# Nanobody mutations at the interface with a helix-turn-helix regulator

The target was a helix-turn-helix transcriptional regulator from Enterobacterales.

Target sequence: MNTTFPLNDDFKPIPINGYLSKNDLCNFFRISRSTLNRWIRNGDIPGPEFIGRIEVGWKPEFLKVSRT

Starting nanobody, numbered sequentially along the chain: QVQLVESGGGLVQAGGSLRLSCAASGRTSSIKEYGWFRQAPGKEREIVGAINVRVETTYYADSVRGRVTISRDYAQNTVYLQMNSLKPEDTAVYYCAAARRGLLIGGLEPSEYDYWGQGTQVTVSS

In silico complex, binder last:
């Protein structure tokens, strides 16, 4: 039935220049850094955004998803 | 290689409910995200909501938030759109779409989806 942990709905990260870090996503999804990297590598979730060649991370809207 | 078939559309009175189904077949293990879209006459196709297969998170457009729910039956490769408190403005052809990449809230644009059903008509009378 539920194969994932509940989302961390109380998590309120402070975005850096408007973007969330990998640590922010790990806290929100309640997963390890290695699990997050695997999800990105496998295409299960979007990878980080870039401005030019500089990795900036994820927009805060990423936290607006839910689990029912 | 993936086929999507919507069903469950029809005529319903305002305030009523309807559940749409999207049956997926073929290489469904490649699908990372499902989306529901709709298109009313003379309007652009717009997102209704989406569900990520791996993370099991949902997203809903503001115009339907609180009135719709997306769920999956993994064993039957079927995605559902439950619509409640229907309004005449919900009248549209509803499309199921699937993507081979996880999108989350990035999946608001039809161009991000690889596979599409042919649609099912929902008509809400006043």
């Amino acid at each position: 039935m539920n194969t994932t942990f509940p989302l961390n709905d109380d998590f309120k990260p402070i975005p850096i220049n408007g973007y969330l870090s990998k640590n922010d996503l790990c806290n929100f999804f309640r997963i390890s850094r290695s699990t997050l990297n695997r999800w990105i590598r496998n295409g299960d979730i979007p990878g980080p955004e870039f401005i030019g060649r500089i990795e900036v991370g994820w927009k805060p809207e990423f936290l607006k998803v839910s689990r029912t | 290689q993936v086929q999507l078939v919507e069903s469950g559309g029809g005529l319903v009175q305002a305030g009523g409910s309807l559940r749409l189904s999207c049956a997926a077949s073929g290489r469904t293990s490649s699908i990372k995200e499902y989306g529901w879209f709709r298109q009313a006459p003379g309007k652009e196709r717009e997102i209704v909501g989406a569900i990520n297969v791996r993370v099991e998170t949902t997203y809903y457009a503001d115009s339907v938030r609180g009135r719709v729910t997306i769920s999956r039956d993994y064993a039957q490769n079927t995605v559902y759109l439950q619509m409640n408190s229907l309004k005449p403005e919900d009248t549209a052809v509803y499309y199921c779409a699937a993507a081979r990449r996880g999108l989350l809230i990035g999946g608001l644009e039809p161009s991000e989806y690889d596979y599409w059903g042919q649609g099912t008509q929902v008509t809400v009378s006043s």

All structures and binding outcomes described here were predicted by computation, and none was measured.

## The CDR2 and CDR3 loops

R54P, G102N and L103F together made predicted binding far weaker than in the starting design, the initial running best. In CDR2, R54 had packed on target W39 and formed a salt bridge with target D44, which proline cannot do. In CDR3, G102 had made a backbone hydrogen bond with target G43, while L103 only grazed target P46. The mutant had no reliable pose, and no single mutation could be blamed.

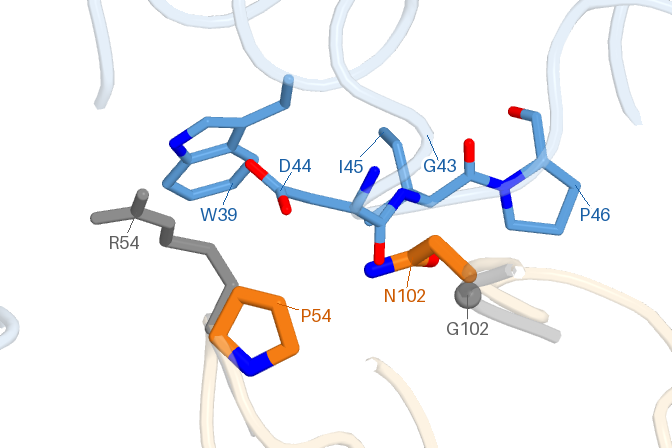
G102N and R54P overlaid on the earlier pose near target W39, G43 and D44, with old side chains gray, new ones orange and target residues blue. Here and below, any dashes link polar atoms that lie close in one sampled model; the text counts only contacts that most of the models share.

As a variant of the running best, the T57F, R101P and L104V mutant was a far weaker predicted binder. Binder T57 had rested against target L7, V65, S66 and R67, L104 against target I45, P46 and F62, and R101 only lightly against target G43. Crowding by phenylalanine, a proline-stiffened loop or reduced packing by valine might each explain why no dependable complex emerged.

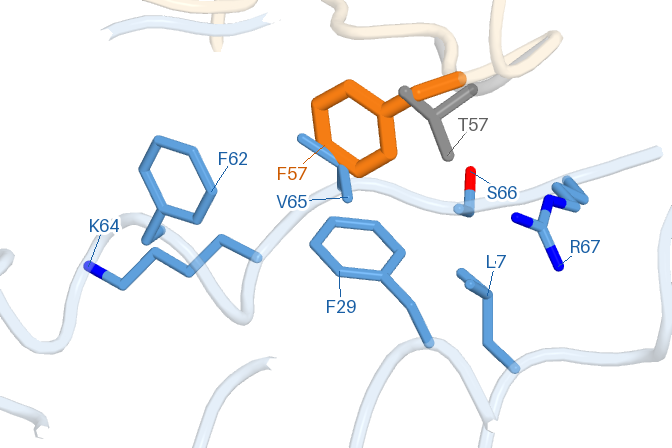
T57F overlaid on the earlier pose, near target L7, V65, S66 and R67.

V55I, when placed in the running best, shifted predicted binding very unfavorably. Binder V55 had packed on target F29 and W39, with its backbone hydrogen-bonded to target R67. Isoleucine is only slightly larger and similarly hydrophobic, so these contacts did not explain why the mutant's placement became uncertain.

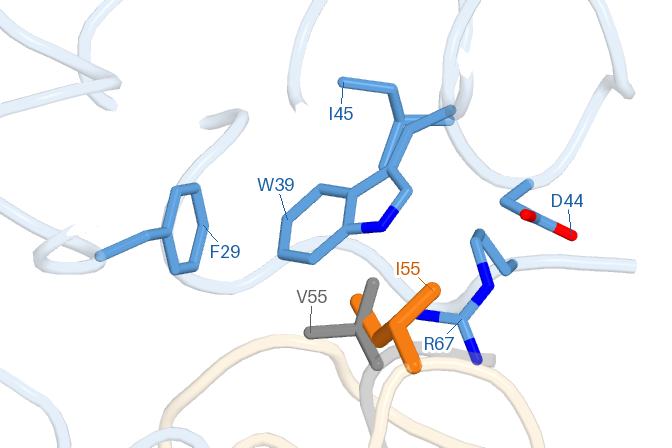
V55I beside target F29, W39, I45 and R67.

## CDR3 and the surface around target F62

Next to the running best, the L104F variant was predicted to bind the target better. The phenylalanine kept the leucine's contacts with target I45, P46 and F62 and also reached target F29 and V65. Its broad ring probably covered more of this hydrophobic patch. L104F was carried into the running best.

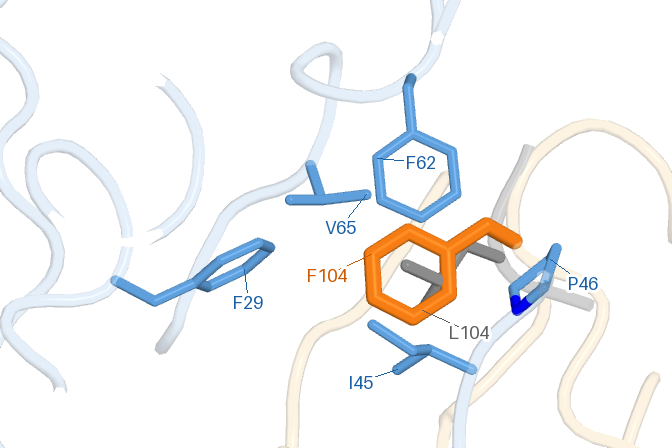
L104F among target F29, I45, P46, F62 and V65.

K32I with F104Y made modelled binding far weaker, leaving no trustworthy pose. Isoleucine could not replace the salt bridge from K32, in CDR1, to target D44, and tyrosine added a hydroxyl to a ring that had lain among nonpolar target residues. Either could have been costly.

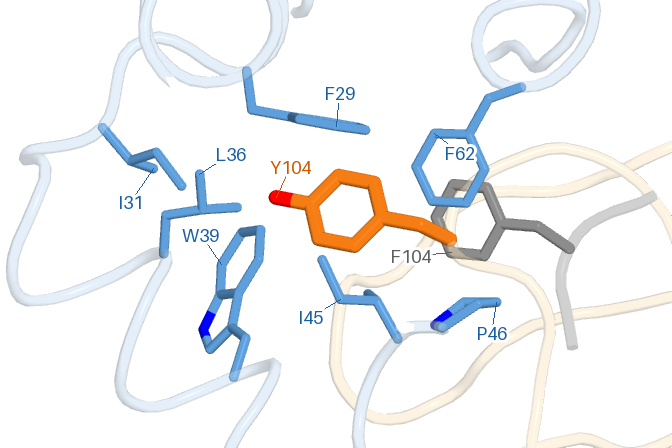
F104Y overlaid on the earlier pose, near target F29, I45, P46 and F62.

As a variant of the running best, I105P was a weaker predicted binder. Binder I105 had packed on target E61, whereas proline touched both E61 and F62. The added contact did not account for the decline, although proline's rigid backbone may have suited the loop poorly with F104 next to it.

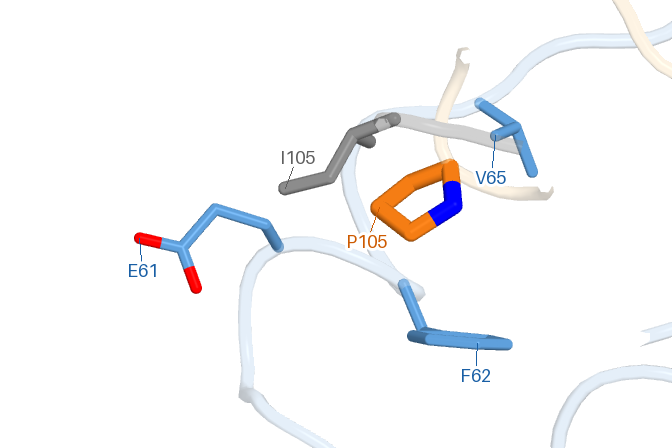
I105P beside target E61, F62 and V65.

## The CDR2 strand and the CDR3 backbone

E56I, T57N and Y59F, when placed in the running best, shifted computed binding very unfavorably, and the binder could not be positioned reliably. Binder E56 had only brushed target T4, S66 and R67, and Y59 had only brushed target K64. T57 had packed on target L7, V65 and R67, making the more polar asparagine a plausible but unproven culprit.

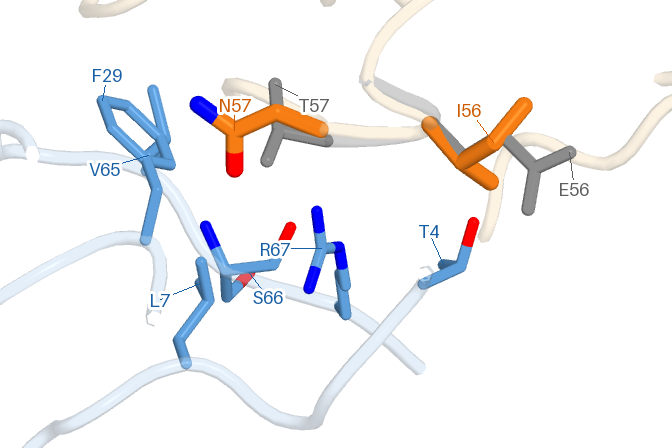
T57N and E56I overlaid on the earlier pose, near target T4, L7, V65 and R67.

Next to the running best, the T58S, G102R and I105Y variant was predicted to bind far worse. Binder T58 had hydrogen-bonded to target S66 through both backbone and side chain, which serine could in principle preserve. Arginine and tyrosine added bulk where G102 had met target G43 and I105 had met target E61. Without a credible pose, crowding remained a conjecture.

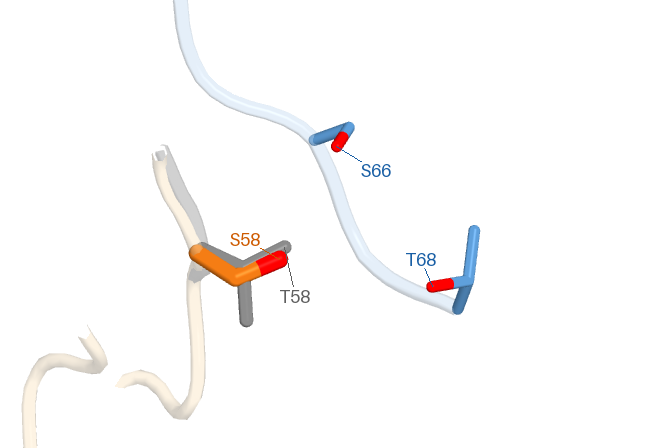
T58S overlaid on the earlier pose, near target S66 and T68.

V55A with I105D made predicted binding far weaker and gave no well-defined complex. Alanine offered less surface than V55 to target F29 and W39, while aspartate put a negative charge where I105 had packed on the acidic target E61. Lost packing and charge repulsion were both possible causes.

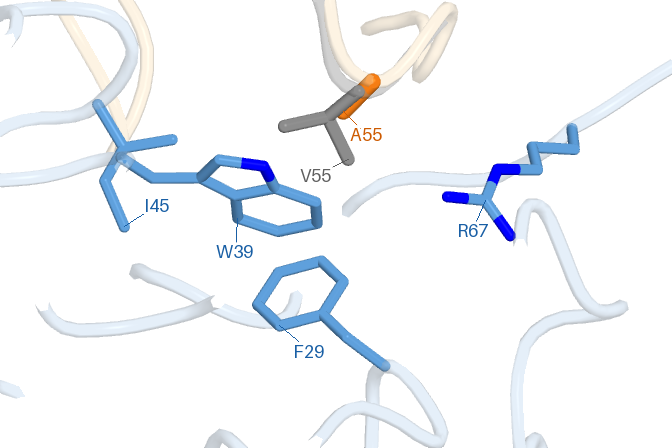
V55A overlaid on the earlier pose, near target F29, W39 and I45.

As a variant of the running best, the T57G, Y59F and G102Y mutant was a far weaker binder in the model, with an uncertain pose. Glycine removed the side chain that had packed on target L7, V65 and R67, and tyrosine introduced a large ring at the backbone contact with target G43. Either seemed more disruptive than dropping the hydroxyl of binder Y59, which had hardly touched target K64.

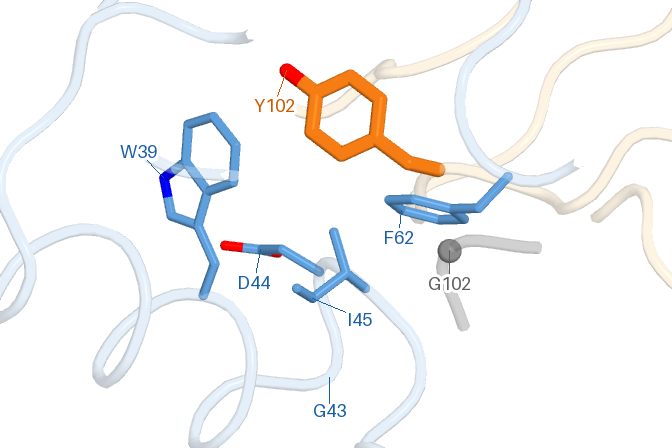
G102Y near target W39, G43, D44 and I45.

T57S, G102D and F104S, when placed in the running best, shifted predicted binding very unfavorably and yielded no convincing arrangement. The serines offered less nonpolar surface to target L7 and V65 at position 57, and to the patch around target F62 at position 104. Aspartate at the contact with target G43 may also have been repelled by the adjacent target D44.

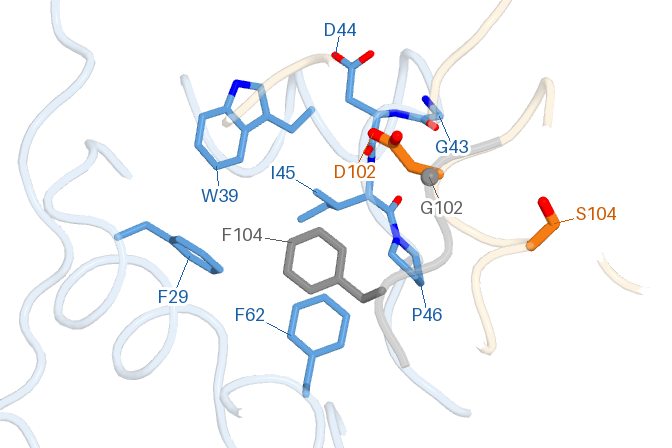
F104S and G102D overlaid on the earlier pose, near target G43, D44, I45 and F62.

## Binder position 54 and target D44

Next to the running best, the R54G, E56R and G102K variant was expected to bind far worse. Glycine gave up R54's packing on target W39 and its salt bridge with target D44. E56R reversed a charge near target R67, and G102K added a long side chain at the contact with target G43. The pose was too uncertain to separate these effects.

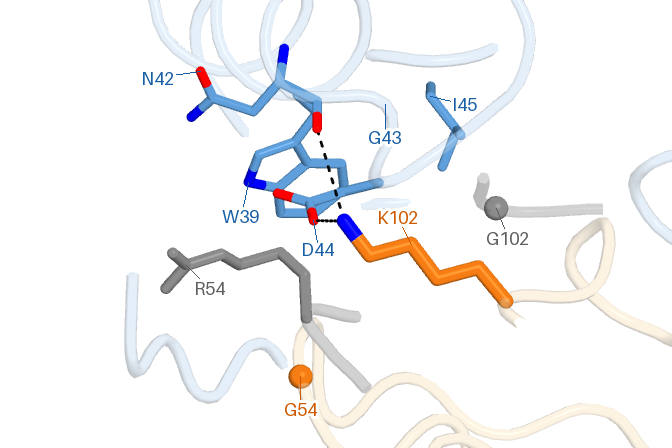
G102K and R54G near target W39, N42, G43 and D44.

R54E with T58R made computed binding far weaker, again without a reliable complex. Glutamate turned the salt-bridge partner of target D44 into a like charge, which probably caused repulsion. Arginine also lacked the hydroxyl through which binder T58 had bonded to target S66.

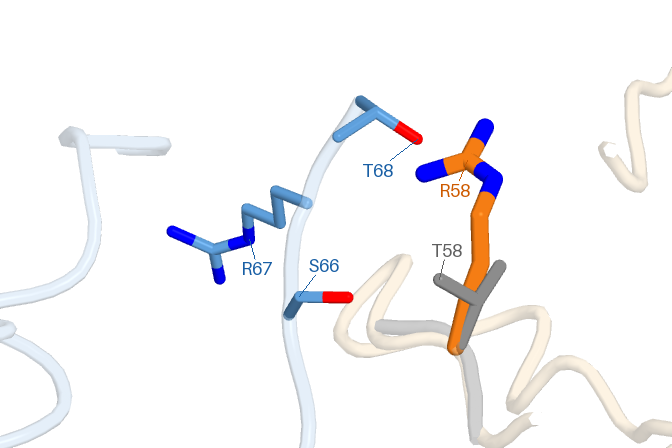
T58R overlaid on the earlier pose, near target S66, R67 and T68.

As a variant of the running best, R54K was predicted to be about as effective a binder. Lysine still packed on target W39 and D44 but no longer formed the salt bridge, and binder Y59 gained packing on target K64. The bridge itself thus appeared dispensable, at least when a long, positive side chain remained. The running best kept R54.

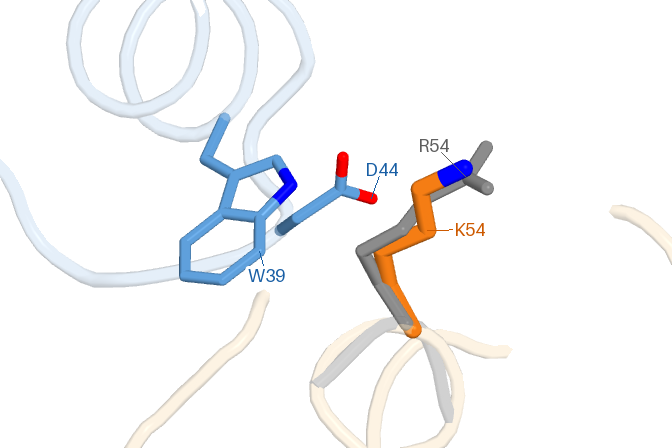
R54K beside target W39 and D44.

## Packing near target F29 and the C-terminal tail

T57V and L108A, when placed in the running best, shifted predicted binding favorably, and both were carried forward. Valine, which has a methyl in place of threonine's hydroxyl, kept the contacts with target L7, V65 and R67 and added S66. Binder I51 and the E56 backbone now engaged target T68, although T58 lost a hydrogen bond to target S66. A closer fit to the target's tail may have explained the gain. Binder position 108 made no steady target contact before or after, but an indirect contribution could not be excluded.

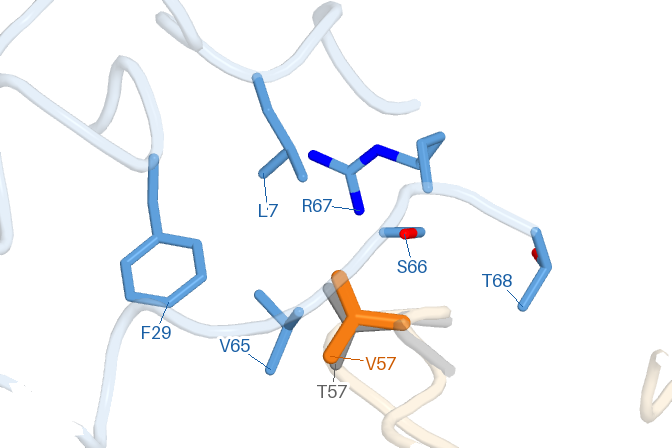
T57V beside target L7, V65, S66, R67 and T68.

Next to the running best, the V55I and T58I variant was predicted to bind about equally well. I55 kept the valine's contacts and added target I45, while I58 retained the backbone bond to target S66 and packed on target T68. Small gains elsewhere, including a hydrogen bond from binder K32 to target N42, may have been offset by losses such as R54's packing on target W39. Neither mutation was kept, but I55 was evidently tolerated in this sequence.

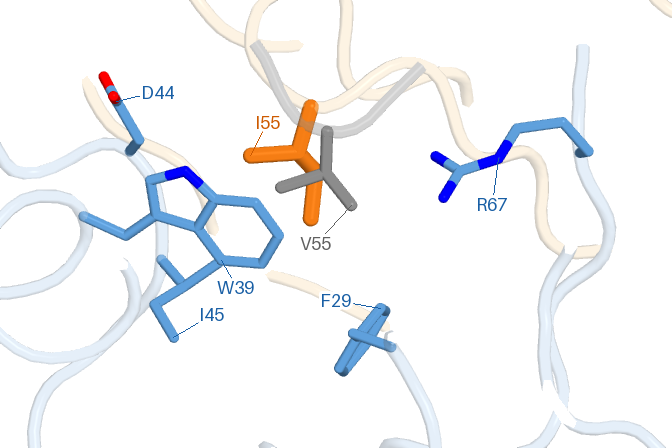
V55I near target F29, W39, I45 and R67.

V55I, F104T and I105P together made predicted binding stronger, and the mutant became the running best. I55 again reached target I45. T104 withdrew from most of the hydrophobic patch to pack on target K59 and F62, while P105 contacted target F62 and V65 as well as E61. Binder K32 bonded to the backbone of target N42, and framework R65 traded a like-charge approach to target K64 for a hydrogen bond to its backbone. Because V55I and I105P had each fared worse alone in earlier backgrounds, the gain probably reflected joint repacking, with I55 and P105 covering surface that F104 had vacated.

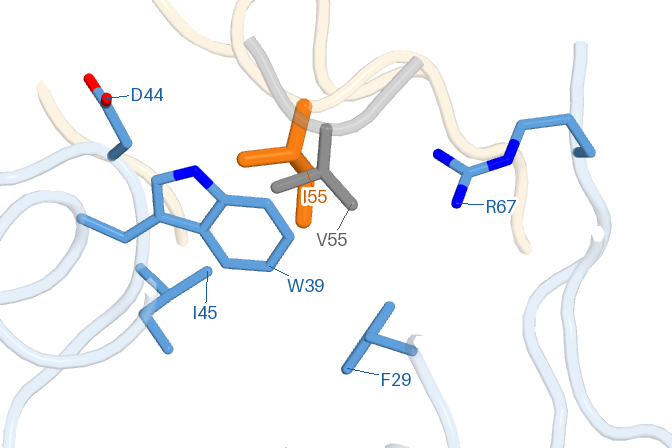
V55I among target F29, W39, D44, I45 and R67.

## The interface as a whole

The best design overall differed from the start by V55I, T57V, L104T, I105P and L108A. It was predicted to bind far better, and its interface was modelled with confidence.

Final nanobody: QVQLVESGGGLVQAGGSLRLSCAASGRTSSIKEYGWFRQAPGKEREIVGAINVRIEVTYYADSVRGRVTISRDYAQNTVYLQMNSLKPEDTAVYYCAAARRGLTPGGAEPSEYDYWGQGTQVTVSS

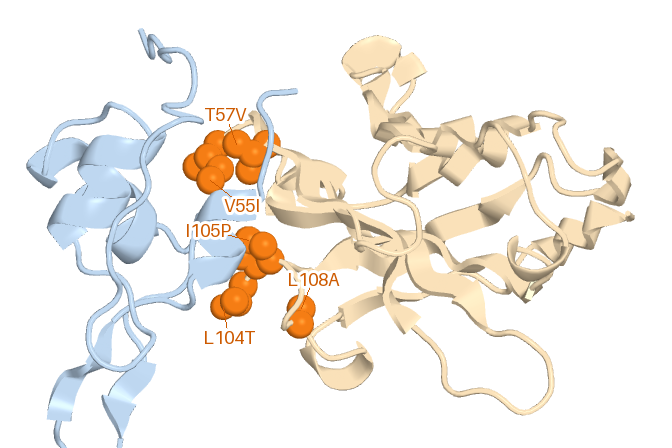
The final complex, with the target pale blue, the binder pale orange and side chains that differ from the start as orange spheres.

The predictions favored nonpolar coverage of target F29, W39, I45, F62 and V65, with the binder's side chains chosen as a set. Phenylalanine at 104 worked alongside V55 and I105, whereas the smaller T104 worked with I55 and P105. Position 57 suited a compact, branched residue such as valine, beside the backbone hydrogen bonds from binder E56 and T58 to target T68 and S66.

Around target D44, the predictions favored keeping binder K32, a long positive side chain at 54, and the untested N52, which bonded to that residue's backbone. They also favored glycine at 102, against target G43. Every mutant that replaced G102, shrank position 55 or placed an acidic residue near target D44 or E61 fared far worse. Those changes appeared best avoided, although each was tested only alongside other mutations.